A phenylalanine on one of the target's helices sits at the middle of this binding site, with other aromatic and aliphatic side chains nearby and charged residues around them. The target is a cytoplasmic protein from Bacillales, or possibly one domain of it, and the binder is a nanobody. Every structure and outcome here is a computed prediction, and none comes from an experiment.

Target sequence: MFFSKKQKLRREYDEKLVGLIKGAKQDLDDIQHLEGIADDFELSTIAQKKIAESKYFYLFKEARIRKVLIK

Starting nanobody: QVQLQESGGGLVQPGGSLRLSCAASGDFSGIDLVGWYRQAPGHQRELVAVKFLEVLTDYTESVKGRFTISRDNARKMVYLQMNSLKPEDTAVYYCNAEGLRVSGSSPYIDDYWGQGTQVTVSS

Numbering runs sequentially along each chain and follows no antibody scheme. That central phenylalanine is the target's Phe60, which all of the binder's CDR loops touch at the outset. Each candidate is built on the running best and compared with it.

## Position 109

What happens on changing isoleucine 109 to phenylalanine in CDR3? The candidate ranks about the same, and the starting design stays. The ring lies against the target's Phe60, Ala63, Arg64 and Lys67, just as isoleucine does. A backbone hydrogen bond to Lys67 disappears while the binder's Ser106 gains a hydrogen bond to the target's Asp14, so the changes may offset each other.

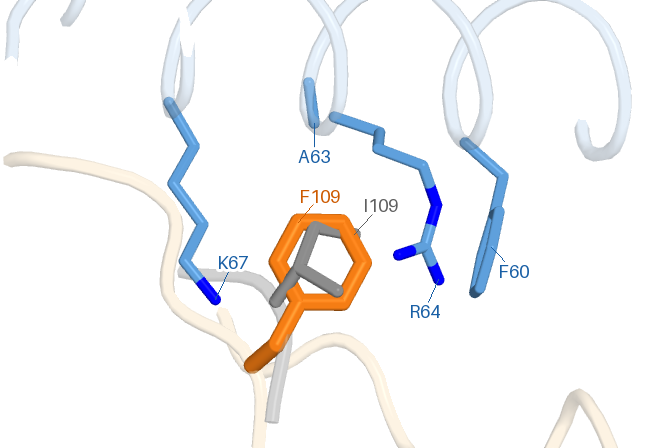
Isoleucine 109 to phenylalanine, with the old side chain in gray, the new in orange and the target's Phe60, Ala63, Arg64 and Lys67 in blue. The close-ups each come from a single predicted structure, whose polar contacts are dashed; the text goes by what most predictions agree on, which may be fewer bonds.

## Position 105

How does serine 105 to aspartate, also in CDR3, fare? The ranking hardly moves, and the substitution is dropped. Serine only grazes the target's Asp14, Glu15 and Val18. Aspartate rests against Glu15, where repulsion between like charges may cancel any benefit of closer contact.

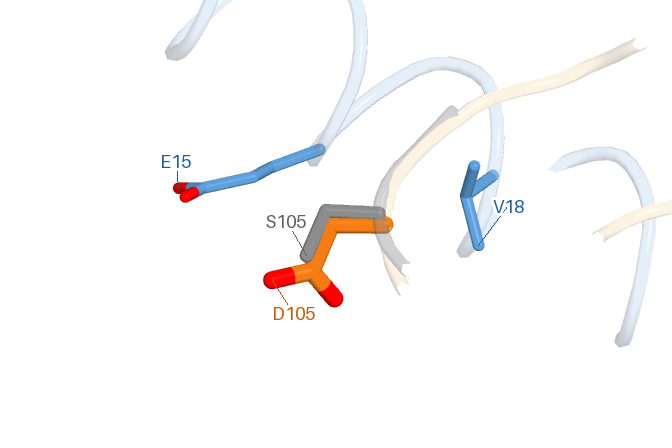
Serine 105 to aspartate beside the target's Glu15 and Val18.

## Position 107

What comes of proline 107 to tryptophan in the same loop? The modelled interface improves, making this the running best. Proline touches the target's Asp14 and Leu17. Tryptophan keeps both and reaches Val18, Ile21, Ala63 and Arg66, with a hydrogen bond to the backbone of Ala63 and another from its own backbone to Lys67. The large ring probably helps by bridging helical surfaces that proline cannot span, even though the binder's Val102 and Ile109 give up some packing.

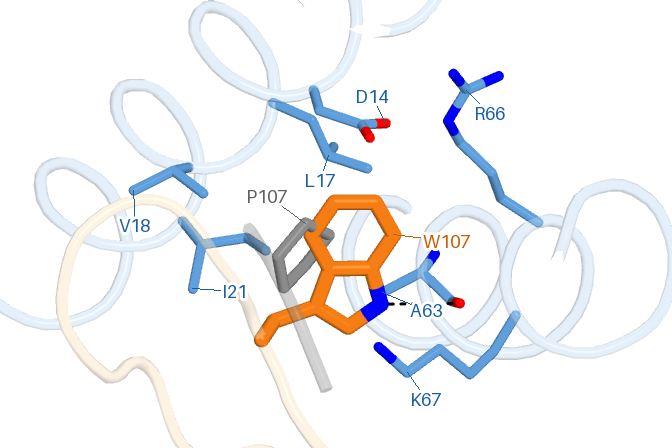
Proline 107 to tryptophan among the target's Asp14, Leu17, Val18, Ile21, Ala63, Arg66 and Lys67.

## Position 56

Where does leucine 56 to phenylalanine in CDR2 leave the design? It ranks higher and is carried forward. Both side chains meet the target's Phe57, and an aromatic partner may fit that ring better. Nearby, the binder's Val55 gains contact with the target's Ser54, and the binder's Glu54 trades a salt bridge with the target's Lys49 for a backbone hydrogen bond to its Glu53.

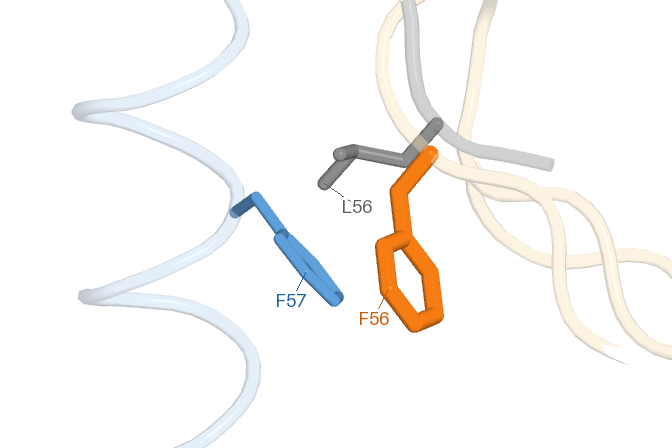
Leucine 56 to phenylalanine next to the target's Phe57.

## Position 32

What is the effect of aspartate 32 to asparagine in CDR1? The candidate is far less likely to bind, by the model, and is discarded. Asparagine keeps the hydrogen bond to the target's Tyr56 and the packing against Tyr56 and Phe60, although the binder's Leu53 loses touch with that tyrosine. These contacts hardly explain so large a drop. The negative charge may matter at this lysine-rich site.

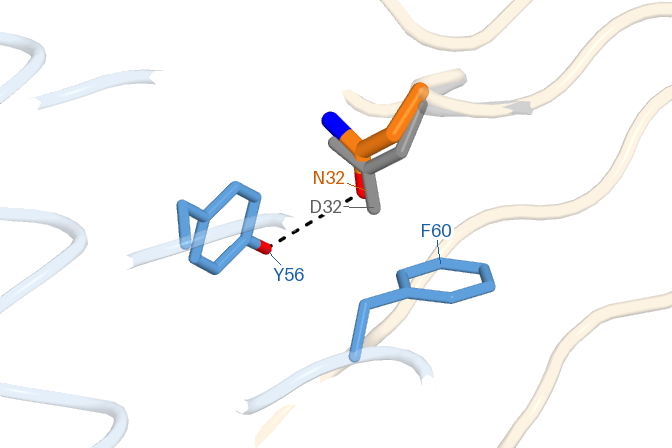
Aspartate 32 to asparagine with the target's Tyr56 and Phe60.

## Position 109 again

How does isoleucine 109 to glutamate compare? It ranks level with the running best and is not kept. By now isoleucine rests only against the target's Arg64. Glutamate does too, adding a hydrogen bond to that residue's backbone but no salt bridge. Elsewhere, the binder's Val102 regains the target's Val18, while its Leu100 loses the target's Tyr56.

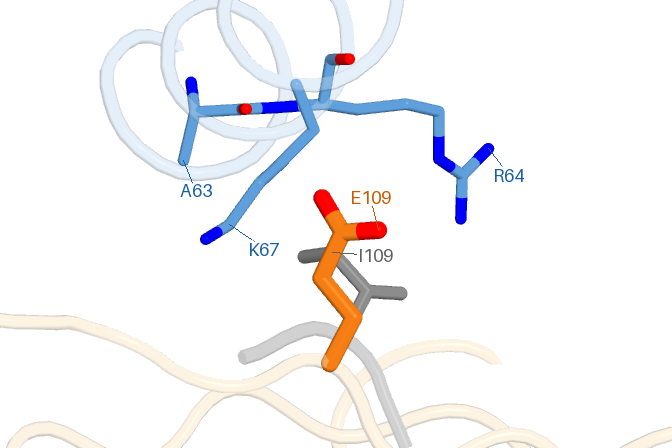
Isoleucine 109 to glutamate near the target's Ala63, Arg64 and Lys67.

## Position 105 again

What about serine 105 to glycine? The modelled interface is essentially unchanged, so serine stays. Either residue merely brushes the target's Val18, which suggests that a side chain here contributes little.

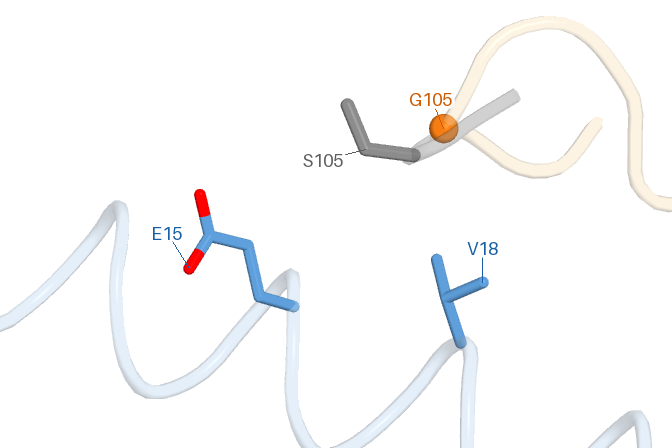
Serine 105 to glycine near the target's Glu15 and Val18.

## Position 32 again

What follows from aspartate 32 to glutamate? This candidate ranks worse and is set aside. Glutamate preserves the contacts with the target's Tyr56 and Phe60 and even adds a salt bridge to its Lys25, but the binder's Leu53 again parts from the tyrosine. Since asparagine costs more, the position seems to favor both the charge and the short reach of aspartate.

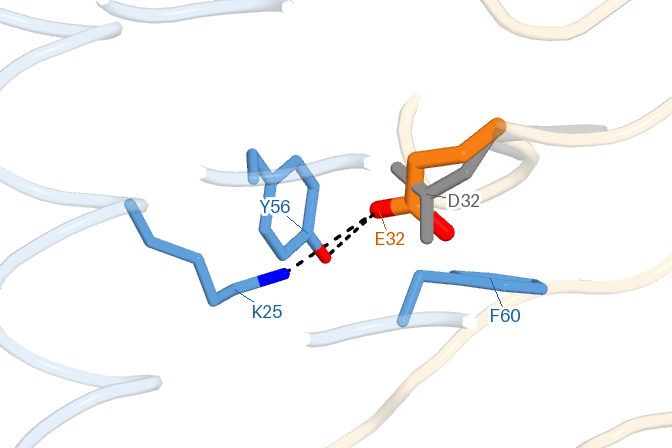
Aspartate 32 to glutamate with the target's Lys25, Tyr56 and Phe60.

## Positions 52 and 100

How do phenylalanine 52 to leucine in CDR2 and leucine 100 to isoleucine in CDR3 fare together? The design ranks far lower, and neither is kept. In the running best, Phe52 lies against the target's Tyr56, Phe57 and Phe60. Leu100 nestles among the target's Ile21, Tyr56, Phe60 and Ala63, with a backbone hydrogen bond to Lys25. The altered nanobody cannot be placed reliably, so its contacts are unknown, and either substitution or both could be responsible.

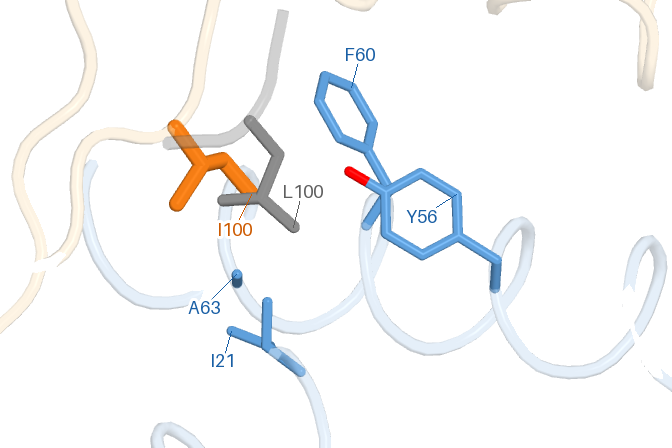
Leucine 100 to isoleucine with the target's Ile21, Tyr56, Phe60 and Ala63.

## Position 100

What does leucine 100 to phenylalanine do by itself? The modelled interface deteriorates sharply, and leucine stays. No dependable arrangement of the complex emerges to show what replaces leucine's contacts. A reasonable inference is that the space between the target's Ile21 and its aromatic rings is selective for shape, so that hydrophobicity alone is not enough.

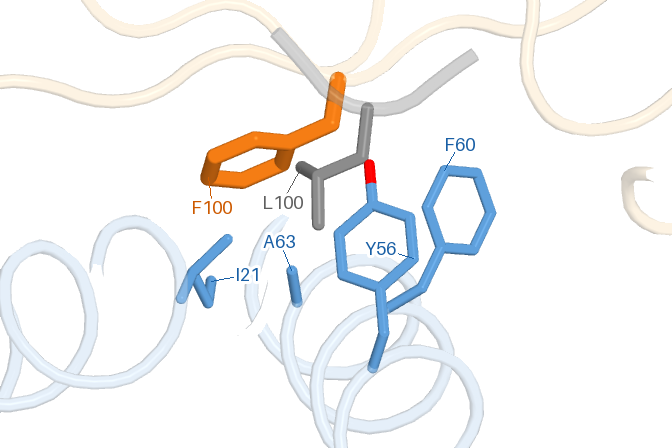
Leucine 100 to phenylalanine among the target's Ile21, Tyr56, Phe60 and Ala63.

## Positions 100 and 106

And if leucine 100 to phenylalanine comes with serine 106 to threonine? The pair ranks far worse and is dropped. Again the nanobody's placement is too uncertain to read. Ser106 only skims the target's Val18 in the running best, and Phe100 alone is enough to cause a large drop, so this says little about threonine.

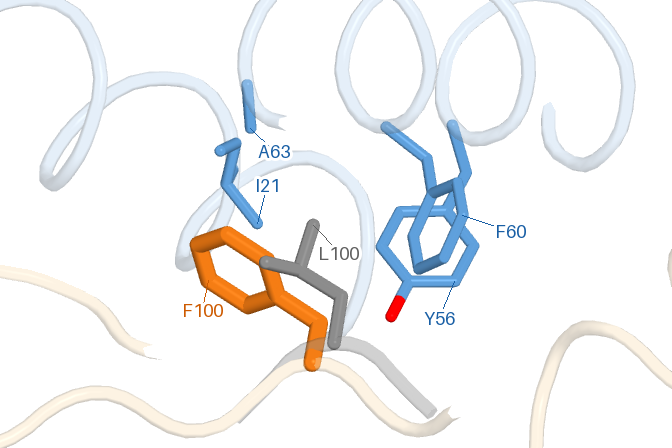
Leucine 100 to phenylalanine, from the paired substitution, with the target's Ile21, Tyr56, Phe60 and Ala63.

## Positions 55 and 109

What results from valine 55 to threonine in CDR2 with isoleucine 109 to phenylalanine? The candidate is more likely to bind, by the model, and both substitutions enter the running best. Threonine is similar to valine in shape but carries a hydroxyl. It keeps the backbone hydrogen bond to the target's Glu53 and adds a side-chain one, while losing contact with the target's Ser54. Phe109 extends its position's reach from the target's Arg64 to Phe60 and Ala63. Phe109 alone makes no clear difference in the starting design, but its surroundings have since changed, so the credit cannot be assigned to either.

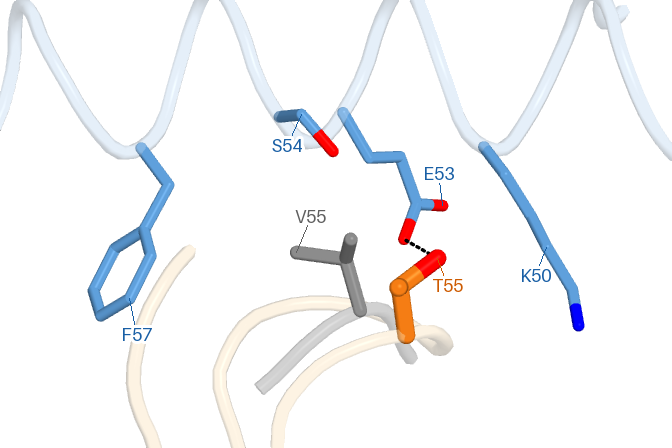
Valine 55 to threonine near the target's Lys50, Glu53, Ser54 and Phe57.

## Position 52

How does the design respond to phenylalanine 52 to asparagine? It ranks lower, and phenylalanine is retained. The smaller, polar side chain still meets the target's Phe57 but loses Tyr56 and Phe60, and the binder's Leu100 loses its backbone hydrogen bond to the target's Lys25. New contacts elsewhere apparently cannot replace a ring that spans the aromatic cluster.

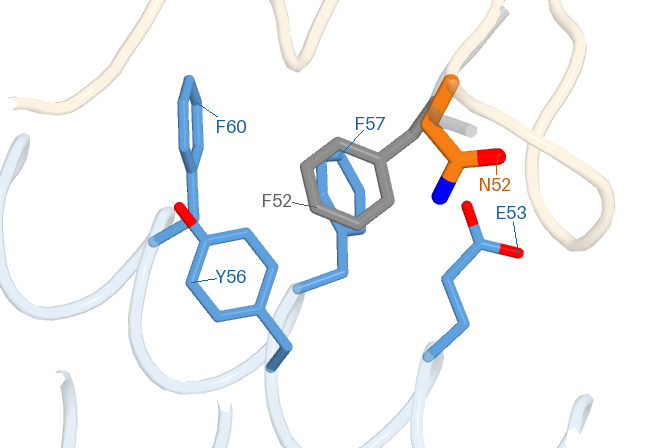
Phenylalanine 52 to asparagine with the target's Glu53, Tyr56, Phe57 and Phe60.

## Position 33

Where does leucine 33 to glutamine in CDR1 land? It ranks much the same and is not adopted. Glutamine leans on the target's Phe60 as leucine does, suggesting that this contact tolerates a polar residue. The binder's Glu54 gains a salt bridge to the target's Lys49 but also nears the like charge of its Glu53.

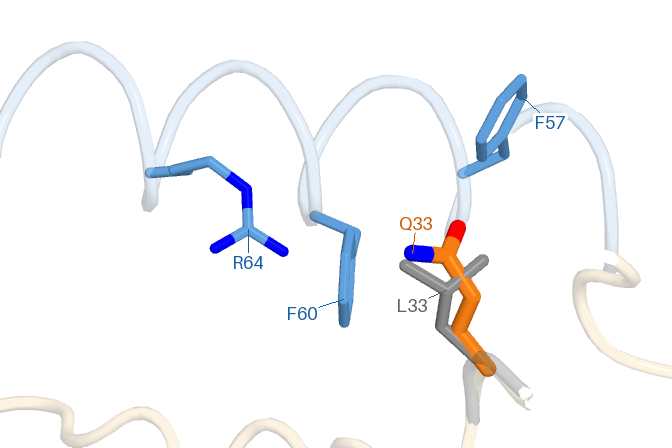
Leucine 33 to glutamine near the target's Phe57, Phe60 and Arg64.

## Position 104

What does glycine 104 to arginine in CDR3 bring? The rank shows no real change, and glycine remains. Glycine lies at the fringe of the target's Val18 and Lys22, and arginine only grazes Val18, probably leaving its long side chain in solvent. The binder's Val102 loses contact with Val18 at no evident cost.

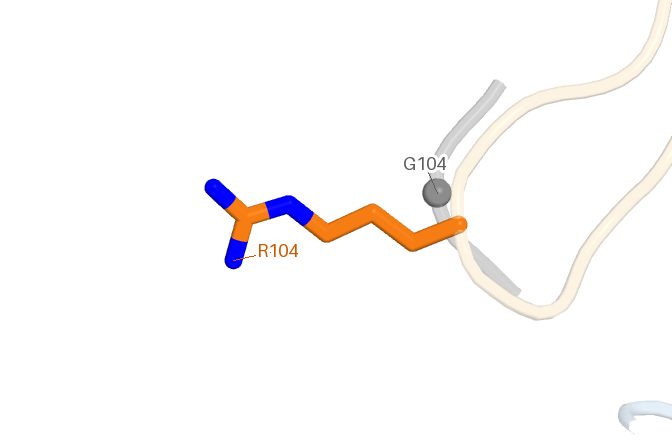
Glycine 104 to arginine, with no target residue close enough to be drawn.

## Positions 107 and 109

What happens with tryptophan 107 to proline and phenylalanine 109 to isoleucine, both returns to the starting residues? The modelled interface deteriorates, so the running best stands. Proline touches just the target's Asp14 and Leu17, giving up tryptophan's wider packing and its hydrogen bonds. Isoleucine meets the same target residues as phenylalanine. That pattern and the earlier gain from tryptophan alone point toward position 107, although this pair does not separate the effects.

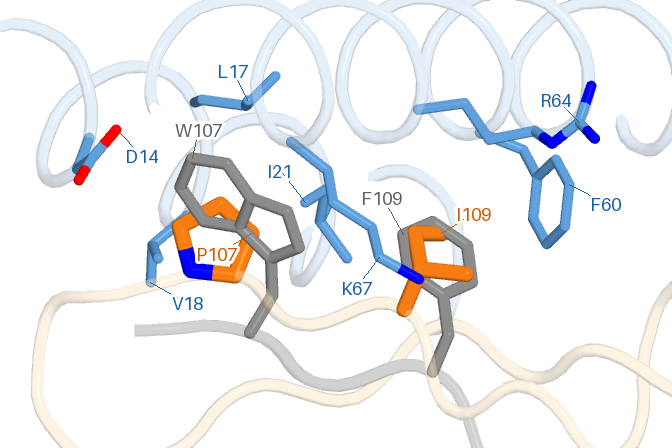
Tryptophan 107 to proline and phenylalanine 109 to isoleucine with the target's Asp14, Leu17, Val18, Ile21, Phe60, Arg64 and Lys67.

## The resulting design

The overall best carries Thr55, Phe56, Trp107 and Phe109. It ranks far better than the starting nanobody, and its interface is predicted with confidence.

Final sequence: QVQLQESGGGLVQPGGSLRLSCAASGDFSGIDLVGWYRQAPGHQRELVAVKFLETFTDYTESVKGRFTISRDNARKMVYLQMNSLKPEDTAVYYCNAEGLRVSGSSWYFDDYWGQGTQVTVSS

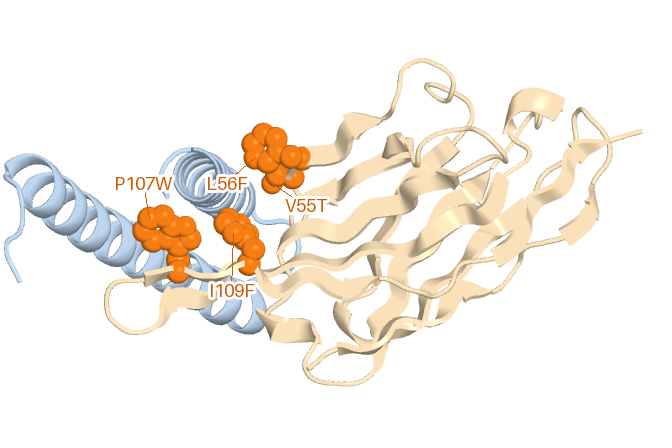
The final complex, with the target in pale blue, the binder in pale orange and the side chains that differ from the start as orange spheres.

## What the target wants

The predictions favor close packing around the target's Tyr56, Phe57 and Phe60, with phenylalanine at binder positions 52 and 56, leucine at 100 and a short, negatively charged aspartate at 32. They also favor tryptophan at 107, bridging from the target's Leu17 and Val18 to the backbone around Ala63. Thr55, hydrogen-bonded to the target's Glu53, and Phe109 are supported only as a pair. The binder's Glu98 forms a salt bridge with the target's Arg64 in both the starting and final designs, but is never varied.

Binder positions 33, 104, 105 and 109 tolerate the single substitutions tried without a clear gain. The predictions weigh against a bulky ring at 100, asparagine at 52, a return to proline at 107, and either neutralizing or lengthening Asp32, even when the longer side chain adds a salt bridge.